Mutating a minibinder against an ArsR family transcriptional regulator

The target was an ArsR family transcriptional regulator from Gammaproteobacteria: MKHISHKIDLQKLINDYELDVSTSDGGQKLYSILVDLIQNTPNQDIFYLALKNAFFGASFAREGIVKVAKHFRMQKGVCLVDMQNEEILENLFSGIARLKQPIPYYFEGKLQLVHEDKVGAPSKTNAPIYHYVLDRELSTASEVADKFDLKVNNASTKLKALYEEGFLLRKEEKSATGGIEFFYFAIK

The starting binder was: MSLLRRIANDPDVQARFRELAAEHGDDEDRIAAGLQAFARARYPEYLPSFFIRALIERLRAMQ

Predicted complex (target, then binder):
């Protein structure tokens, strides 16, 4: 099981700032708080939002959770943890669909995408590549090309699409030949 | 105790609010700006304008 030692306690933020969890206005205030927190943590790539004891409506979730993930697309990841059951995630469905922003979560030790059976998942074509990257620490276009019997340029295009769609992050490294190589990783 | 209540119950914050209210009267923007500056110097948490406005509302209700 992945050990997560630094979590953002959503219920504590709701209590501390006395946020209205039933409105878009409350969500917009949460957005401001989370953006400030994430921007001030530049050395961390993935932020874990703990949902323990939290309850909130769809407008709040769209404005305060899904919009935060979209704001940081290609730069930082947001992953949901510590929900007691998956029912609370239903309040993210409309925001994910409207904003076209995937949201990963852990439940019972397993990493999944919210609403992945309809709108929260990669395309059928790119889903196998997403899951290959998810099972590894880092992946390159060459590794994906080799795994899926693709030209390297084709693998690179597919990985870039997943990255631009909000499923993956990446890091740049200079290669020995002076070019740029991208190392892709999932938001987990 | 919520962050809002904790700050509202701080006697130094209360005293500063009374000074700002006496100085600026109905100029809510100046009161908020002064209180925000004072609170940010004392508390490490994120204290945006909407929070400072809520703090002022709480402080007025306590009088």

All structures and binding outcomes here were computational predictions, and none was measured.

Round 1. The mutation L59I changed a leucine in the binder's fourth helix that had no steady contact with the target. The variant was expected to be a stronger binder and became the working design. I59 made no steady contact either, and binder S2 lost its hydrogen bond to target E18, so the contacts did not explain the gain.

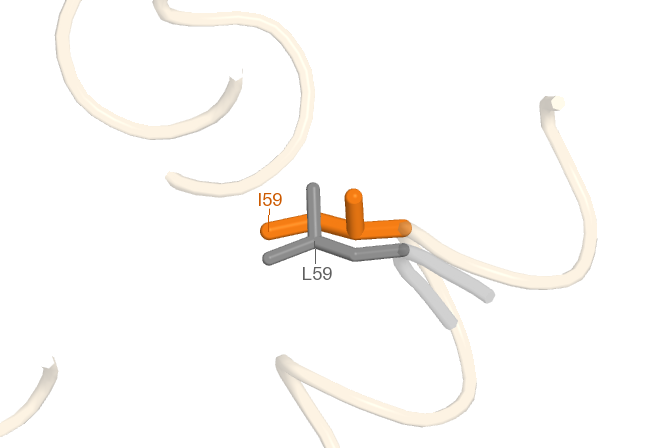
L59I is shown with the old side chain in gray and the new in orange; target residues, blue in these close-ups, are too distant to appear. Each close-up shows one of several predicted models, with close polar atoms joined by dashes; some don't hold up in repeat predictions, and the text doesn't count them.

Round 2. Next came L4F+F50L. In the first helix, L4 had packed against target E18 and shared a backbone-to-backbone hydrogen bond with target D16, while F50, in the fourth, lay against target Y17, K29 and I33. The pair was predicted to destabilize the complex severely and was dropped. No reliable binding arrangement emerged. Leucine may have underfilled the space of the ring, or phenylalanine crowded position 4.

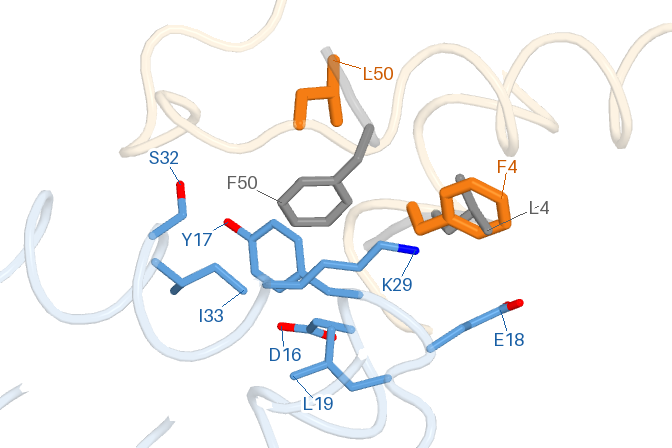
L4F+F50L is overlaid on the earlier pose, among target residues including D16, Y17, E18, K29 and I33.

Round 3. N9D+A54K put charges in the first and fourth helices, where neither original residue touched the target steadily. This variant was expected to be a weaker binder, and the working design stood. D9 made no steady contact, K54 only grazed target Y17 and E18, and binder F50 gained contact with target L19. The lysine formed no salt bridge with E18, but the cause of the loss remained unclear.

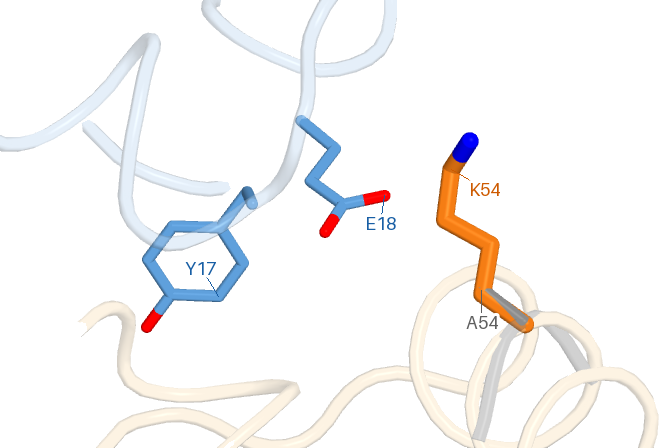
A54K is shown beside target Y17 and E18.

Round 4. F51V replaced a fourth-helix ring that rested on target Y17. The mutation was predicted to destabilize the complex and was not kept. V51 still touched Y17, binder S2 regained its hydrogen bond to target E18, and binder L3 gained a backbone-to-backbone bond with target D16. Those additions apparently could not compensate for covering the tyrosine with a smaller side chain.

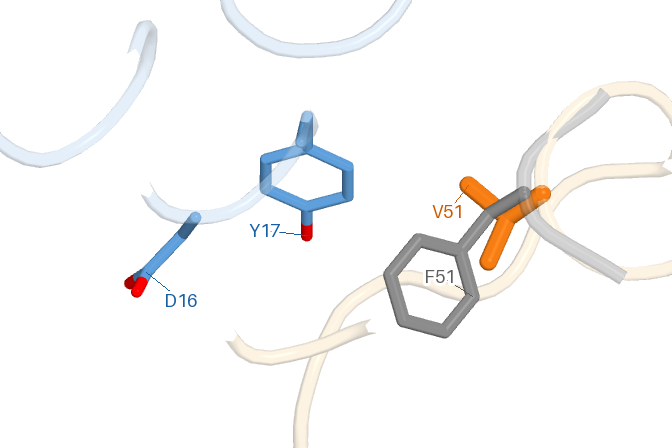
F51V is shown with target D16 and Y17.

Round 5. L3R+Y46M changed a first-helix residue and a loop residue. L3 had packed against target D16 and Y17, with a backbone hydrogen bond to D16. Y46 had contacted target S32, I33 and D36, with a hydrogen bond to S32 and a backbone one to Y17. A much weaker binder was expected, and the pair was discarded. The binder could not be placed with confidence, and either the lost leucine packing or the lost tyrosine ring and hydroxyl could have been responsible.

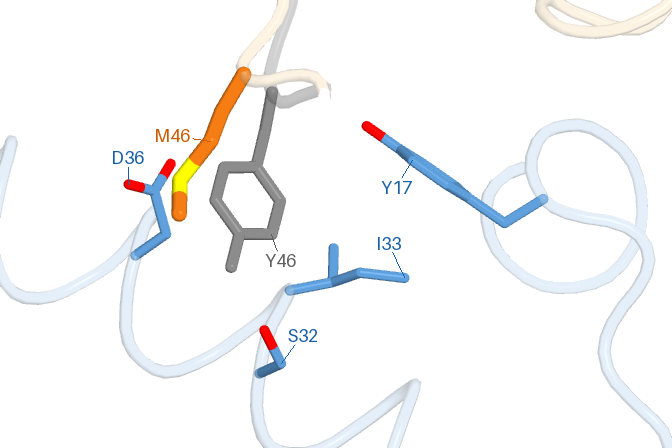
Y46M is overlaid on the earlier pose, beside target Y17, S32, I33 and D36.

Round 6. L4A+F50D shortened the leucine that lay against target E18 and put an acid in place of the ring on target Y17, K29 and I33. Together they were predicted to destabilize the complex greatly, so neither was retained. There was no dependable model of the interface. Aspartate might pair with K29 in principle, but a charge against Y17 and I33 was probably costly; the alanine's share was unknown.

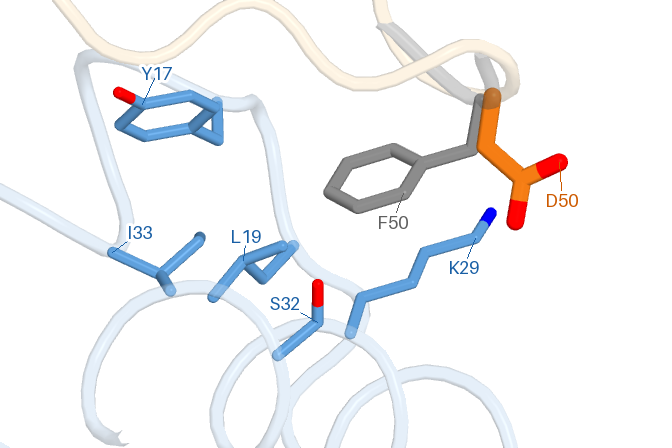
F50D is overlaid on the earlier pose, near target Y17, L19, K29, S32 and I33.

Round 7. L3R was tested alone, replacing the leucine on target D16 and Y17. The result was expected to be a far weaker binder and was set aside. No convincing complex formed, which suggested that nonpolar packing mattered more here than a positive charge near D16. This mutation was enough to account for round 5, leaving the effect of Y46M unresolved.

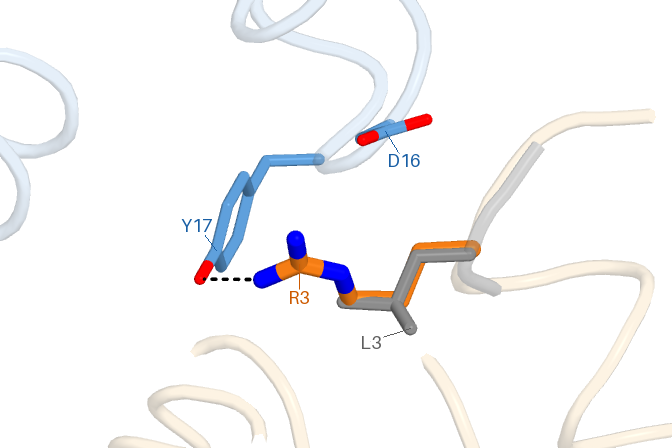
L3R is shown with target D16 and Y17.

Round 8. F51Y+R58K made two conservative changes in the fourth helix, where F51 touched target Y17 and R58 formed a salt bridge with target E18. The prediction was a sharply destabilized complex, and the working design stayed. The binder's placement became uncertain. The added hydroxyl may have been hard to accommodate, or lysine may have lacked arginine's reach and hydrogen-bonding geometry.

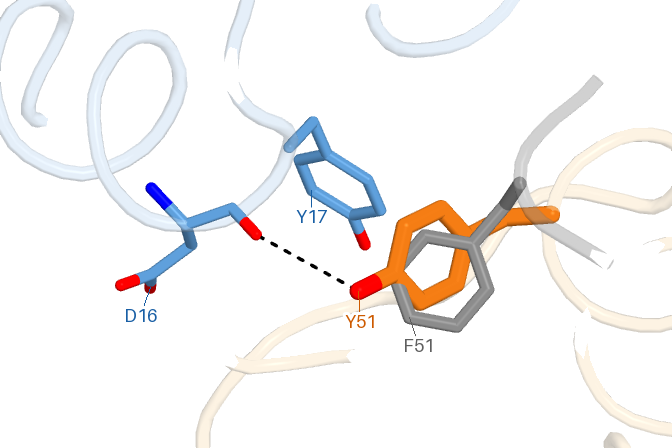
F51Y is shown with target D16 and Y17.

Round 9. L3A trimmed the leucine on target D16 and Y17 to a methyl group. This was predicted to destabilize the complex heavily and was not carried forward. No trustworthy interface remained. Since alanine suits helices and adds no charge, the missing leucine packing was the likeliest cause.

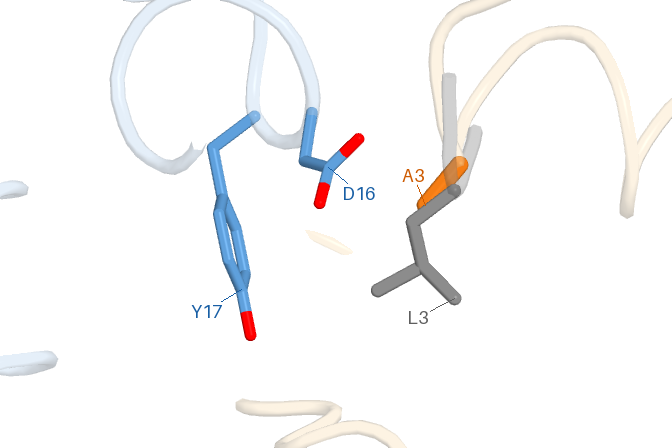
L3A is shown next to target D16 and Y17.

Round 10. L3V+F51V put valine at two positions that lay against target Y17, with L3 also touching target D16. The variant was expected to be a much weaker binder and was dropped. Unlike F51V alone, it had no reliable bound arrangement, which pointed to position 3 or to the combined loss of bulk around Y17.

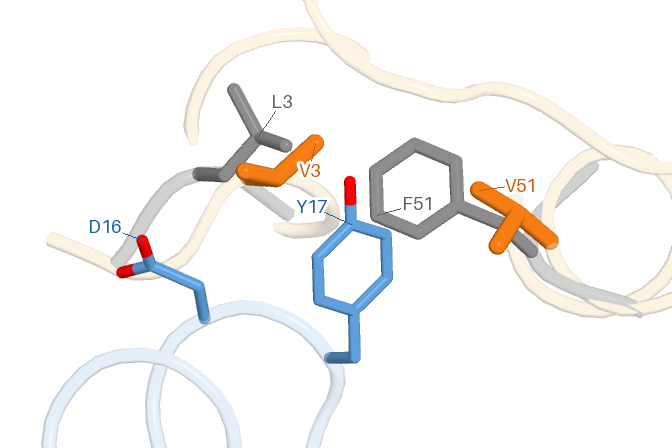
L3V+F51V is shown with target D16 and Y17.

Round 11. F50N exchanged the ring spanning target Y17, K29 and I33 for a small polar amide. A large destabilization of the complex was predicted, and F50 stayed. The model could not settle on an interface. This single mutation suggested that the patch needed a broad nonpolar surface, consistent with the pairs containing F50L and F50D.

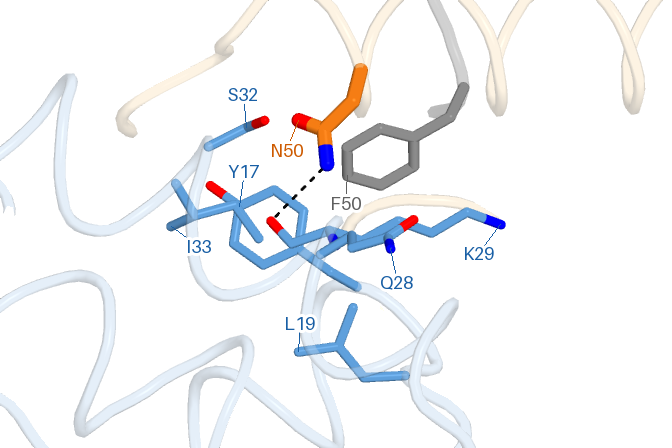
F50N is shown among target Y17, L19, Q28, K29, S32 and I33.

Round 12. L3V, on its own, shortened the side chain on target D16 and Y17 while keeping it hydrophobic. It was expected to be a far weaker binder and was not adopted. Again no confident placement was found, so L3V could account for round 10 by itself. With arginine and alanine also faring badly, the site seemed to need leucine's length and shape as well as its nonpolar character.

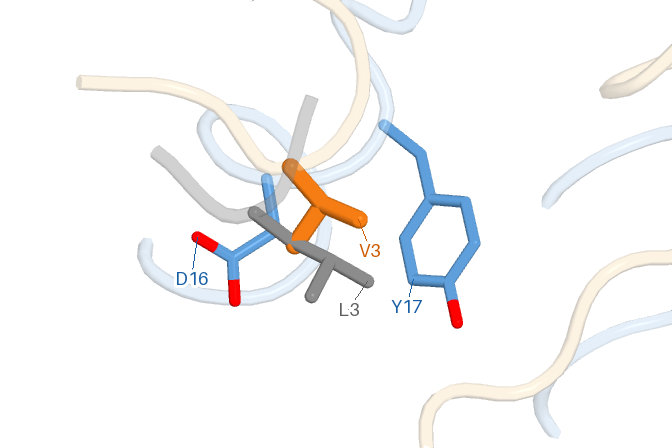
L3V is shown beside target D16 and Y17.

Round 13. L4M+G34E changed the leucine that packed on target E18 and bonded backbone to backbone with target D16, along with a third-helix glycine that had no steady target contact. The pair was predicted to stabilize the complex and entered the working design, joining L59I. M4 kept both interactions, while E34 had no steady contact. Flexible methionine may have fitted E18 better, or replacing glycine may have firmed up the helix; the two effects were not separated.

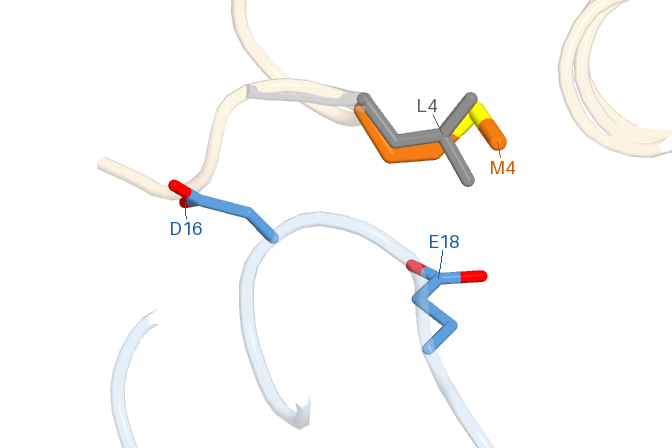
L4M is shown with target D16 and E18.

Round 14. S2T+R5Q altered the binder's N-terminal end. S2, in a loop, had only brushed target N15 and D16, and R5, in the first helix, had no steady target contact. The expectation was a stronger binder, and both mutations were carried forward. T2 now packed against N15, while Q5 made no steady contact. Threonine's extra methyl group offered a plausible reason, though R5Q may have contributed.

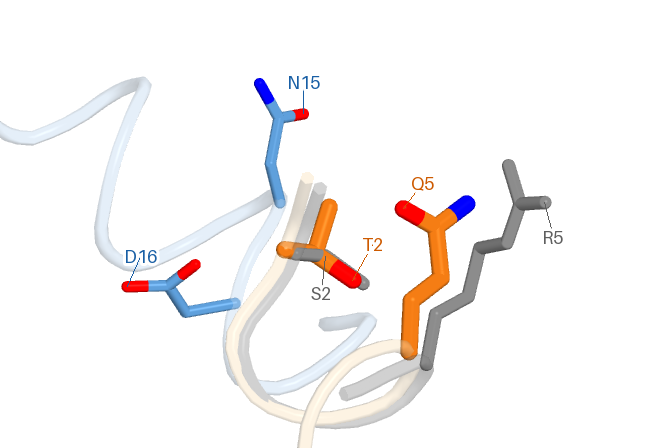
S2T+R5Q is shown near target N15 and D16.

Round 15. L3N+F51E put polar side chains in place of the leucine on target D16 and Y17 and the phenylalanine on Y17. These were predicted to destabilize the complex severely, leaving the working design unchanged. No credible interface was obtained. Both removed nonpolar cover from Y17, and the glutamate may also have been repelled by D16.

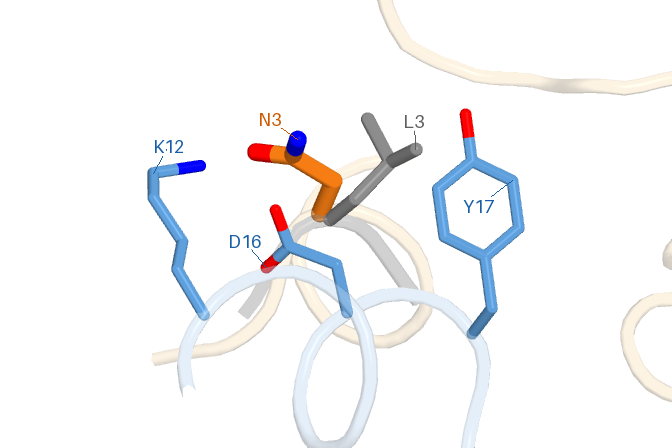
L3N is overlaid on the earlier pose, near target K12, D16 and Y17.

Round 16. Y46L+F51Y changed two aromatic residues. Y46 had packed against target S32, I33 and D36, with a backbone hydrogen bond to target Y17, and F51 had rested on Y17. The variant was expected to be a much weaker binder and was discarded. Its position on the target was uncertain. Leucine may have covered too little surface, and F51Y had also featured in the large loss of round 8, but neither was tested alone.

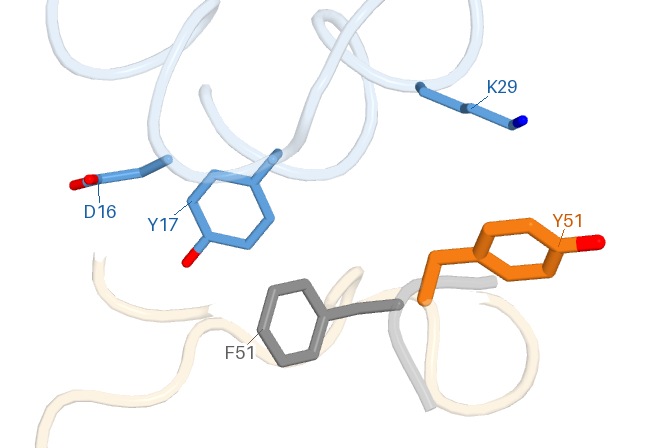
F51Y is overlaid on the earlier pose, with target D16, Y17 and K29.

The best design overall came from round 14 and carried S2T+L4M+R5Q+G34E+L59I. It had a confidently modelled interface and was expected to be a far stronger binder than the start. Its sequence was: MTLMQRIANDPDVQARFRELAAEHGDDEDRIAAELQAFARARYPEYLPSFFIRALIERIRAMQ

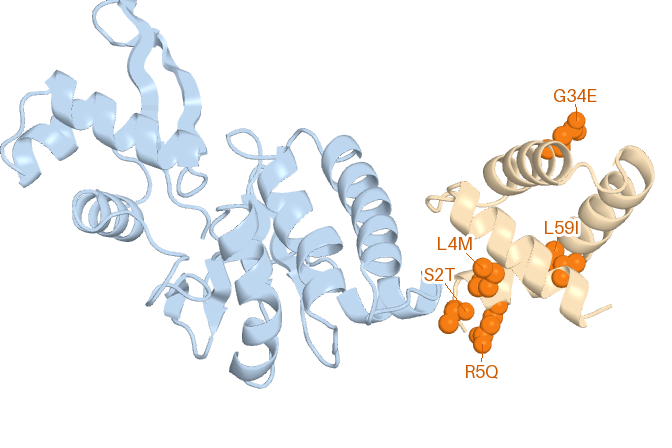
The final complex is shown with the target in pale blue, the binder in pale orange and the mutated side chains as orange spheres.

For this target, the predictions favored nonpolar packing around its Y17. On the binder, that meant leucine at position 3, also contacting target D16, phenylalanine at 50, extending to target K29 and I33, and phenylalanine at 51. Single mutations supported all three. The favored design also kept binder Y46 against target S32, I33 and D36, and the salt bridge from binder R58 to target E18, although those positions were changed only in pairs.

At the edge of the site, the predictions favored binder T2 against target N15 and binder M4 against target E18, each introduced with a partner mutation that may have shared the credit. Every predicted gain left the central residues intact. The changes to avoid were smaller, polar or charged side chains on the target's Y17 patch, even where a nearby target charge seemed to offer a partner.